The starting design is a nanobody whose CDR2 rests against a loop of the target, a HicA-family addiction module toxin from the Terrabacteria group, while its CDR3 follows another loop and the adjoining helix. The structures and binding outcomes described here are all computed, and none has been measured.

Target: MAQRPKRATGRQLVRALERLGWRVDRTKGSHHIMRHPEFRRTTLSIPVHGNQALPIGTLMNILKDAQVDVERFNELV

Starting nanobody: QVQLVETGGGLVQPGGSLRLSCAASGFDFSDHFMGWARQVPGKGLEWVSYIEILGVTYYQDSVKGRFTISRDNAKSTVYLQMNSLKPEDTAVYYCATVKGFTSSVSGFGSWGQGTQVTVSS

Computed backbone of the complex, before any changes:
Amino acid sequence: MAQRPKRATGRQLVRALERLGWRVDRTKGSHHIMRHPEFRRTTLSIPVHGNQALPIGTLMNILKDAQVDVERFNELV
Amino acid sequence: QVQLVETGGGLVQPGGSLRLSCAASGFDFSDHFMGWARQVPGKGLEWVSYIEILGVTYYQDSVKGRFTISRDNAKSTVYLQMNSLKPEDTAVYYCATVKGFTSSVSGFGSWGQGTQVTVSS
Repeated sequence: MAQRPKRATGRQLVRALERLGWRVDRTKGSHHIMRHPEFRRTTLSIPVHGNQALPIGTLMNILKDAQVDVERFNELV
Repeated sequence: QVQLVETGGGLVQPGGSLRLSCAASGFDFSDHFMGWARQVPGKGLEWVSYIEILGVTYYQDSVKGRFTISRDNAKSTVYLQMNSLKPEDTAVYYCATVKGFTSSVSGFGSWGQGTQVTVSS
């Protein structure tokens, strides 16, 4: 069975991605724009709205774009 | 056609060391994460270690501090240095490409044929 991601805020997701070498390049409104030196053609846009958890669909799309599987993500949050 | 060929397995006493090598061909090695997994008798397949394109390394908790993964992009080769070996490290070790940041073998792509490592008195 596929593992479900833990609920996470945008801030928690940013911190998890930073542990994997993603960096915040800039902010654009409520979004943190992230890049990784090994995925130079990919930018991530992470909505950060205080303590609100990300919608699960948004979280899953970001993890897919970041090439982070759910099991790895769950270890980092 | 992707080919991964592991060498360096064998029989070793507890506390001993082995170095595994994996020669890769048929793809652009320098554009791939590379890793090692093992098939422990009776326990299934588990990831051991993987290394990013730029050399950042990841290890399963049970091998941290004892095993070191490295790569030589000029030789299209990935290595696993295994120190302080224990009987529970006995397994068939496989080299593989790795699709991204993972904590399971479902994130591993193309696989080698494996090399046996046996740790026994």

Residues are numbered sequentially along each chain, without an antibody numbering scheme. The binder's Phe101 nestles among the target's Leu20, His36, Phe39 and Val68, and its backbone hydrogen-bonds to the backbone of Gln67 and Asp69. The backbone of the binder's Ile53 and Leu54 bonds to the target's Glu38. Each trial makes one substitution in the binder and is compared with the current lead, initially this design.

Consider G100A, at a CDR3 glycine that only grazes the target's Gln67. Does it raise, lower or preserve predicted binding?

Prediction: It lowers it sharply, and the variant finds no reliable placement on the target. Glycine allows backbone shapes that other residues resist, and the loop may need one to present Phe101.

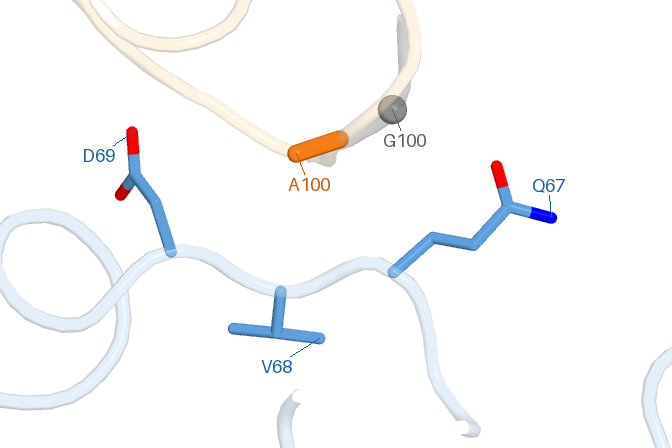
G100A near the target's Gln67, Val68 and Asp69, with the old side chain gray, the new one orange and target residues blue. The close-ups each come from a single predicted structure, whose polar contacts are dashed; the discussion ignores those that don't recur across predictions.

The binder's Leu54 lies against the target's Pro37 and Glu38, besides making its backbone bond. Is L54H likely to hurt the interaction?

Prediction: Yes, it likely hurts, and the modelled complex becomes uncertain. A polar histidine ring may cover the nonpolar face of proline less well than leucine does.

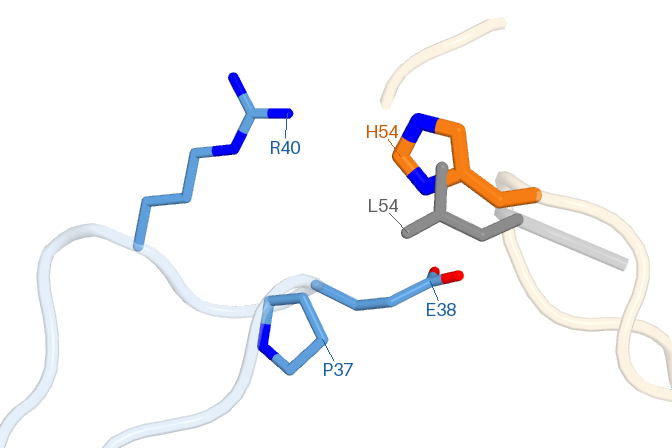
L54H beside the target's Pro37, Glu38 and Arg40.

G100L puts a larger side chain on the glycine that brushes the target's Gln67. Is this variant expected to enhance binding?

Prediction: No, it greatly reduces binding, with no dependable pose. Since alanine also fares badly, losing glycine may matter more than the size of its replacement.

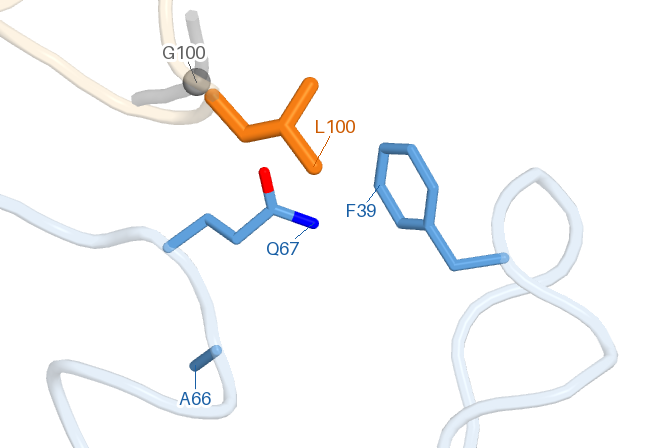
G100L with the target's Phe39, Ala66 and Gln67.

The binder's Thr102 hydrogen-bonds to the target's Asp69. Is complex formation favoured or disfavoured by T102A?

Prediction: Strongly disfavoured, and the binder's position is left in doubt. Alanine has no hydroxyl to offer the carboxylate, which probably removes an anchor for CDR3.

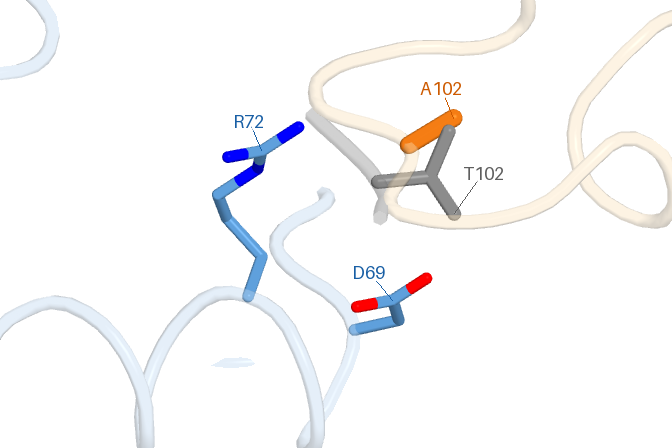
T102A near the target's Asp69 and Arg72.

The binder's Ser103 sits against the target's Arg72 and hydrogen-bonds to its backbone and to Glu75. Does S103L reduce predicted binding?

Prediction: Yes, by a wide margin, and no convincing arrangement emerges. Leucine cannot make serine's side-chain bonds and is probably too bulky and greasy for this charged patch of helix.

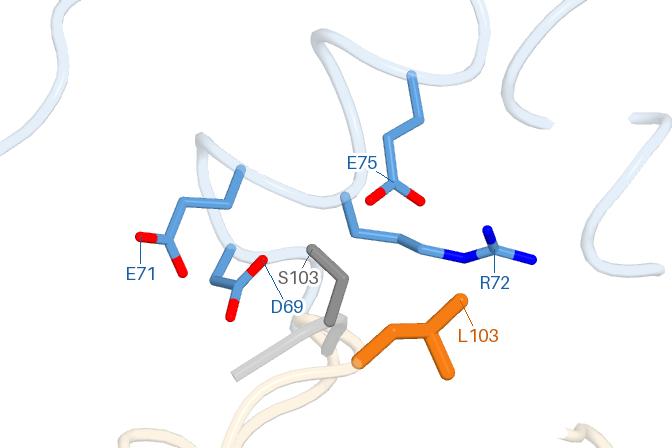
S103L laid onto the earlier design's pose, with the target's Asp69, Glu71, Arg72 and Glu75.

Consider E52T in CDR2, where the binder's Glu52 presses against the target's Glu38, also negatively charged. Does predicted binding rise, fall or hold?

Prediction: It rises, and this variant becomes the current lead. Thr52 keeps the contact with Glu38 and hydrogen-bonds to it, so repulsion appears to give way to attraction. Elsewhere, the binder's Tyr50 and the backbone of its Thr102 gain hydrogen bonds to the target's Arg72.

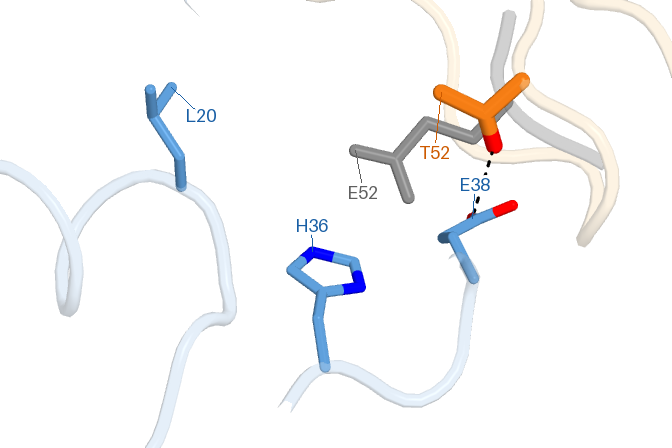
E52T with the target's Leu20, His36 and Glu38.

In CDR1, the binder's Phe33 leans on the target's Phe39. Would adding a hydroxyl through F33Y be likely to hurt the interaction?

Prediction: Yes, it likely does. Tyr33 meets the target's Glu38 and hydrogen-bonds to it but leaves Phe39. The binder's Thr52 also stops packing against Glu38, and Ile53 loses its backbone bond there. The new bond seems to cost more than it brings.

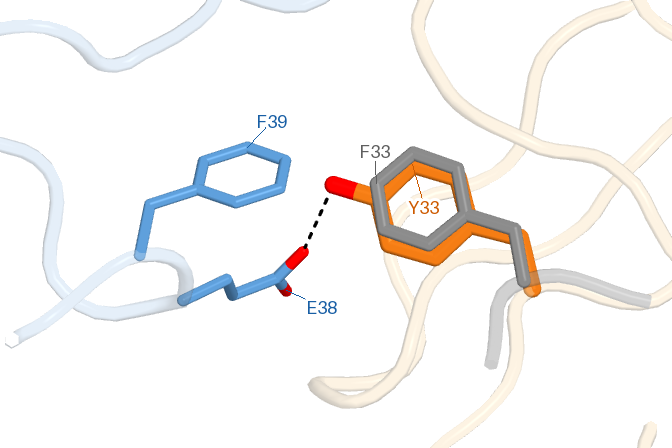
F33Y beside the target's Glu38 and Phe39.

G100A now returns with Thr52 in place, the glycine still just skimming the target's Gln67. Does the variant enhance modelled binding in this setting?

Prediction: No, binding again drops steeply and the pose is unresolved. The change in CDR2 apparently does nothing to relax CDR3's need for glycine.

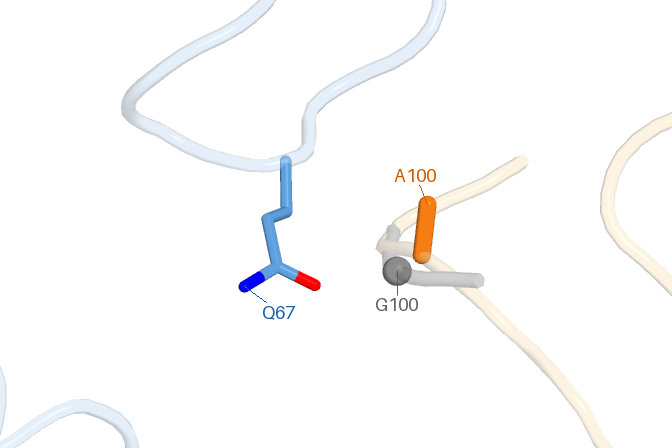
G100A near the target's Gln67.

In the current lead, the binder's Tyr50 hydrogen-bonds to the target's Arg72. Is complex formation favoured or disfavoured by Y50H?

Prediction: Heavily disfavoured, without a trustworthy model of the complex. Histidine can also form hydrogen bonds, but it is shorter and may not reach the arginine.

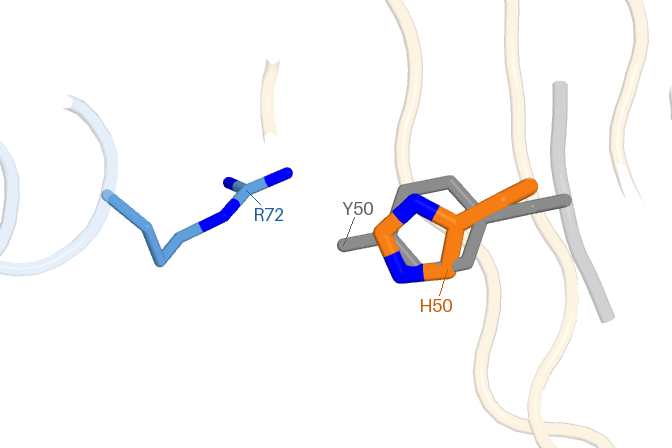
Y50H with the target's Arg72.

The binder's Ser104 makes only glancing contact with the target's Asp69 and Glu71. Does S104F reduce predicted binding?

Prediction: Yes, severely, even though Phe104 settles against Glu71. The contacts alone do not explain the loss, although a large hydrophobic ring may be poorly suited to these acidic surroundings.

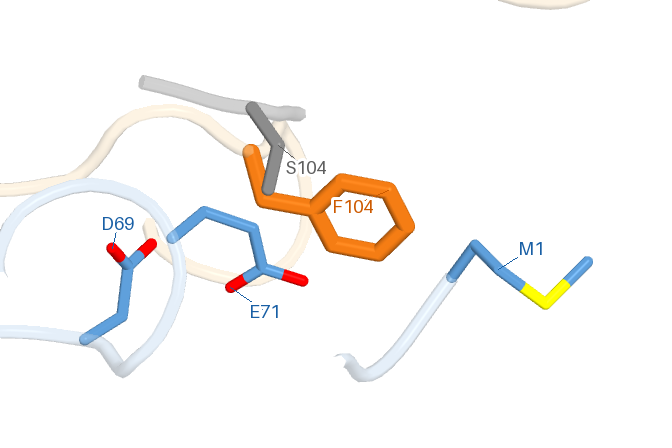
S104F with the target's Met1, Asp69 and Glu71.

Consider Y50E, which offers a negative charge in place of the tyrosine bonded to the target's Arg72. Does it raise, lower or preserve predicted binding?

Prediction: It lowers it. No salt bridge appears, and Glu50 has no lasting contact with the target. Like histidine, glutamate is shorter than tyrosine, which suggests that reach matters more here than opposite charge.

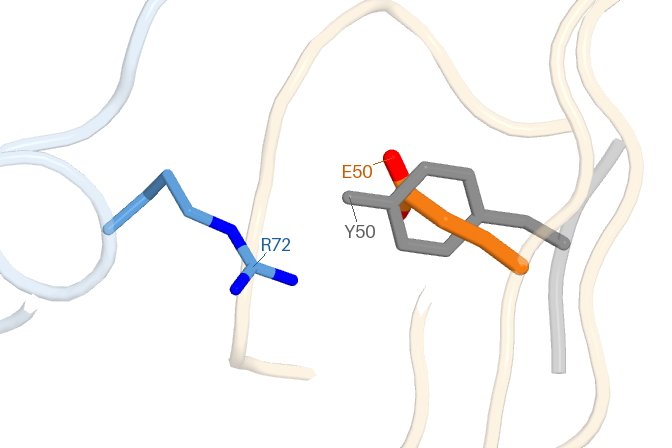
Y50E with the target's Arg72.

The binder's Gly109, late in CDR3, has no consistent contact with the target. Is G109S likely to hurt the interaction?

Prediction: No, it should actually help, and the variant becomes the current lead, retaining Thr52. Ser109 also stays clear of the target, so contacts do not account for the gain. One possibility is that serine steadies the base of the loop.

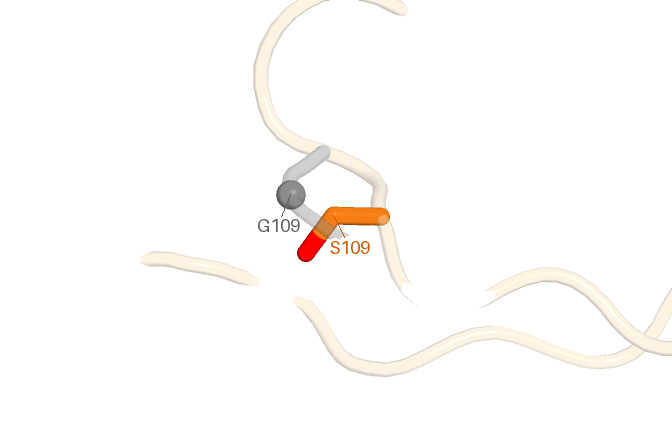
G109S, with no target residue close enough to be drawn.

The binder's Thr102 now bonds to the target's Asp69 and, through its backbone, to Arg72. Is the T102N variant expected to enhance binding?

Prediction: No, it reduces binding considerably. Asn102 keeps the backbone bond and touches Asp69 but no longer hydrogen-bonds to it. The binder's Ser104 picks up a bond to Asp69, evidently without compensating. Taken with the alanine result, this suggests a need for threonine's precisely placed hydroxyl.

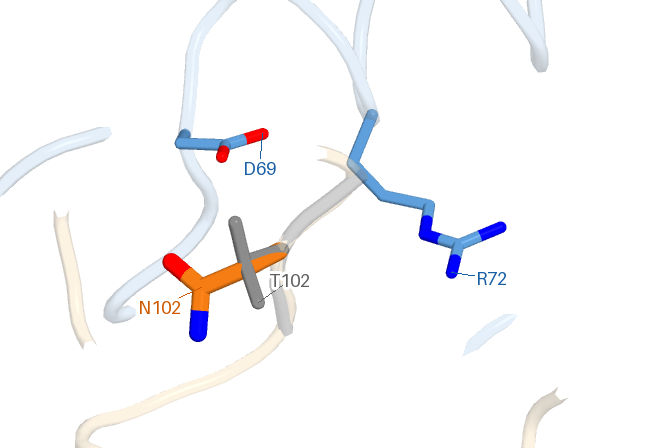
T102N near the target's Asp69 and Arg72.

F33S removes the binder's ring that rests on the target's Phe39. Is complex formation favoured or disfavoured?

Prediction: Strongly disfavoured. Ser33 makes no stable contact, and the binder's Ile53 loses its backbone bond to the target's Glu38. The binder's Ser103 also shifts its bond from the side chain of the target's Arg72 to its backbone. As with tyrosine, leaving Phe39 seems to unsettle CDR2.

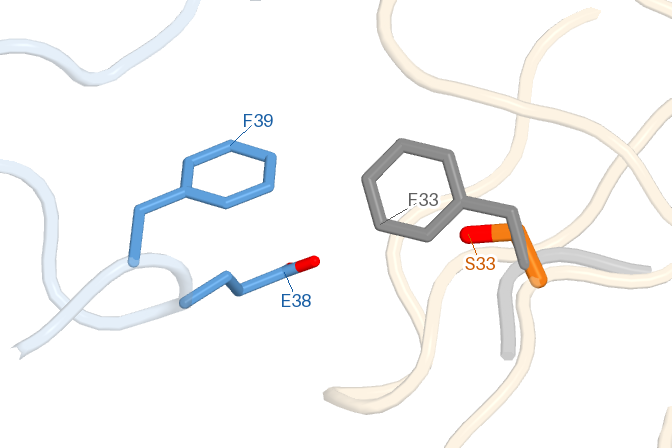
F33S beside the target's Glu38 and Phe39.

G100L comes up again, with Thr52 and Ser109 present and Gly100 still at the fringe of the target's Gln67. Does it reduce predicted binding?

Prediction: Yes, drastically. This time Leu100 lies along the target's Gln67, Val68 and Asp69. The binder's Ser103 gains a bond to the Arg72 backbone but loses its own backbone bond to Asp69 and its contact with Glu71. The binder's Tyr58 also parts from the target's Leu20, which it touches in the current lead. The added side chain probably forces the loop out of its preferred fit.

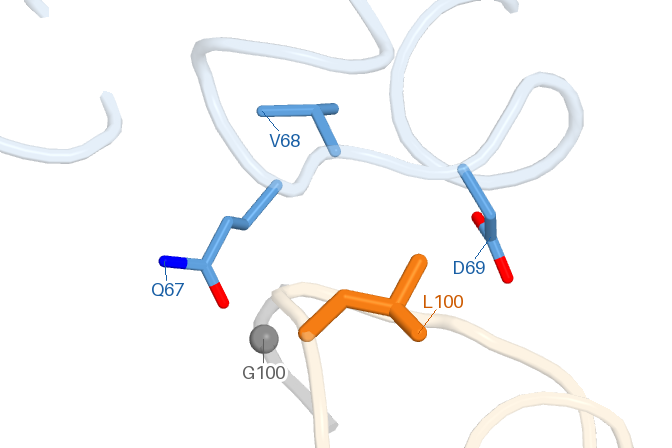
G100L with the target's Gln67, Val68 and Asp69.

Consider F33W, which enlarges the binder's aromatic side chain against the target's Phe39. Does predicted binding rise, fall or hold?

Prediction: It rises, making this the current lead, with Thr52 and Ser109 carried along. Trp33 touches both Phe39 and Glu38 and hydrogen-bonds to the latter. The binder's framework Trp47 gains contact with the target's Arg72, while Tyr58 leaves Leu20. Tryptophan's broad ring and its NH apparently let it bond to Glu38 without giving up Phe39, which tyrosine does not manage.

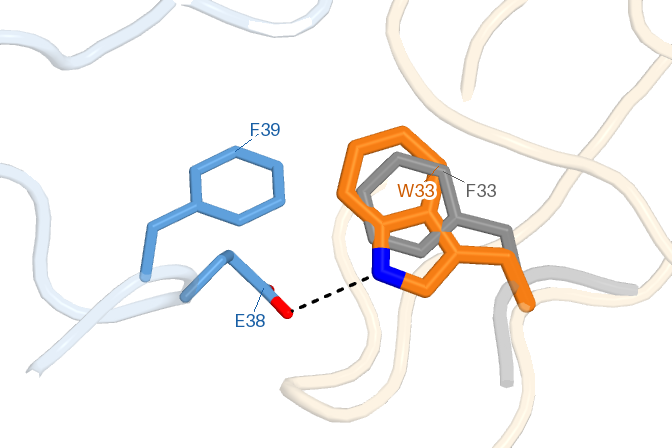
F33W beside the target's Glu38 and Phe39.

The binder's Lys99 in CDR3 comes only lightly against the target's Gln67. Is K99Q likely to hurt the interaction?

Prediction: No, the interaction probably stays about the same, and the current lead keeps Lys99. Gln99 makes the same faint contact, suggesting that the positive charge contributes little.

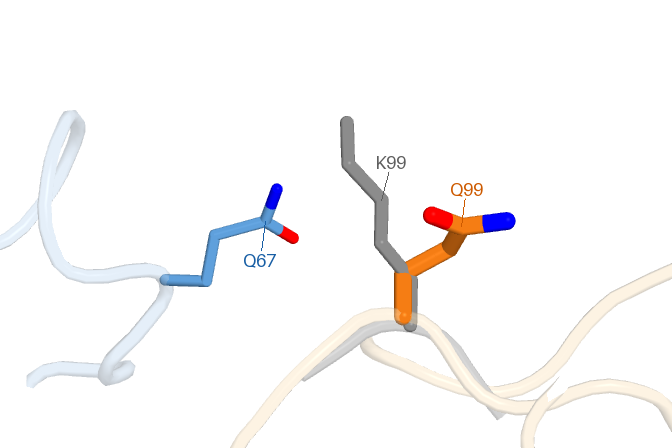
K99Q near the target's Gln67.

The best design overall combines E52T, G109S and F33W. It is predicted to bind far better than the starting nanobody, and its interface is modelled with confidence.

Final nanobody: QVQLVETGGGLVQPGGSLRLSCAASGFDFSDHWMGWARQVPGKGLEWVSYITILGVTYYQDSVKGRFTISRDNAKSTVYLQMNSLKPEDTAVYYCATVKGFTSSVSGFSSWGQGTQVTVSS

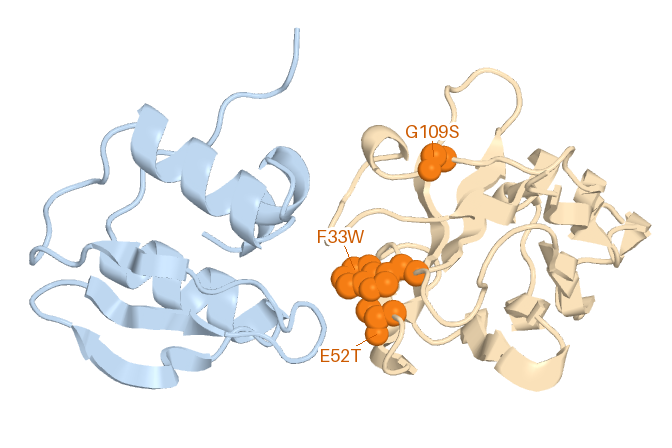
The whole final complex, with the target pale blue, the binder pale orange and the side chains that differ from the start as orange spheres.

Around the target's Pro37, Glu38 and Phe39, the predictions favour hydrogen-bond donors combined with nonpolar surface. That means a neutral threonine at binder position 52, leucine over histidine at 54, and at 33 a tryptophan that reaches both Glu38 and Phe39. The binder's Phe101 occupies the largely hydrophobic patch formed by the target's Leu20, His36, Phe39 and Val68, although no trial tests its replacement.

Along the target's Asp69, Glu71, Arg72 and Glu75, the predictions favour small hydroxyl-bearing residues at binder positions 102 to 104, with the long Tyr50 reaching Arg72 and Trp47 beside it. They also favour glycine at 100 and, away from the interface, serine at 109, while 99 accepts lysine or glutamine. They argue against an acid facing Glu38, any change at 33 that abandons Phe39, shorter side chains at 50, bulky hydrophobic residues at 103 or 104, and adding a side chain at 100, even one that makes new contacts.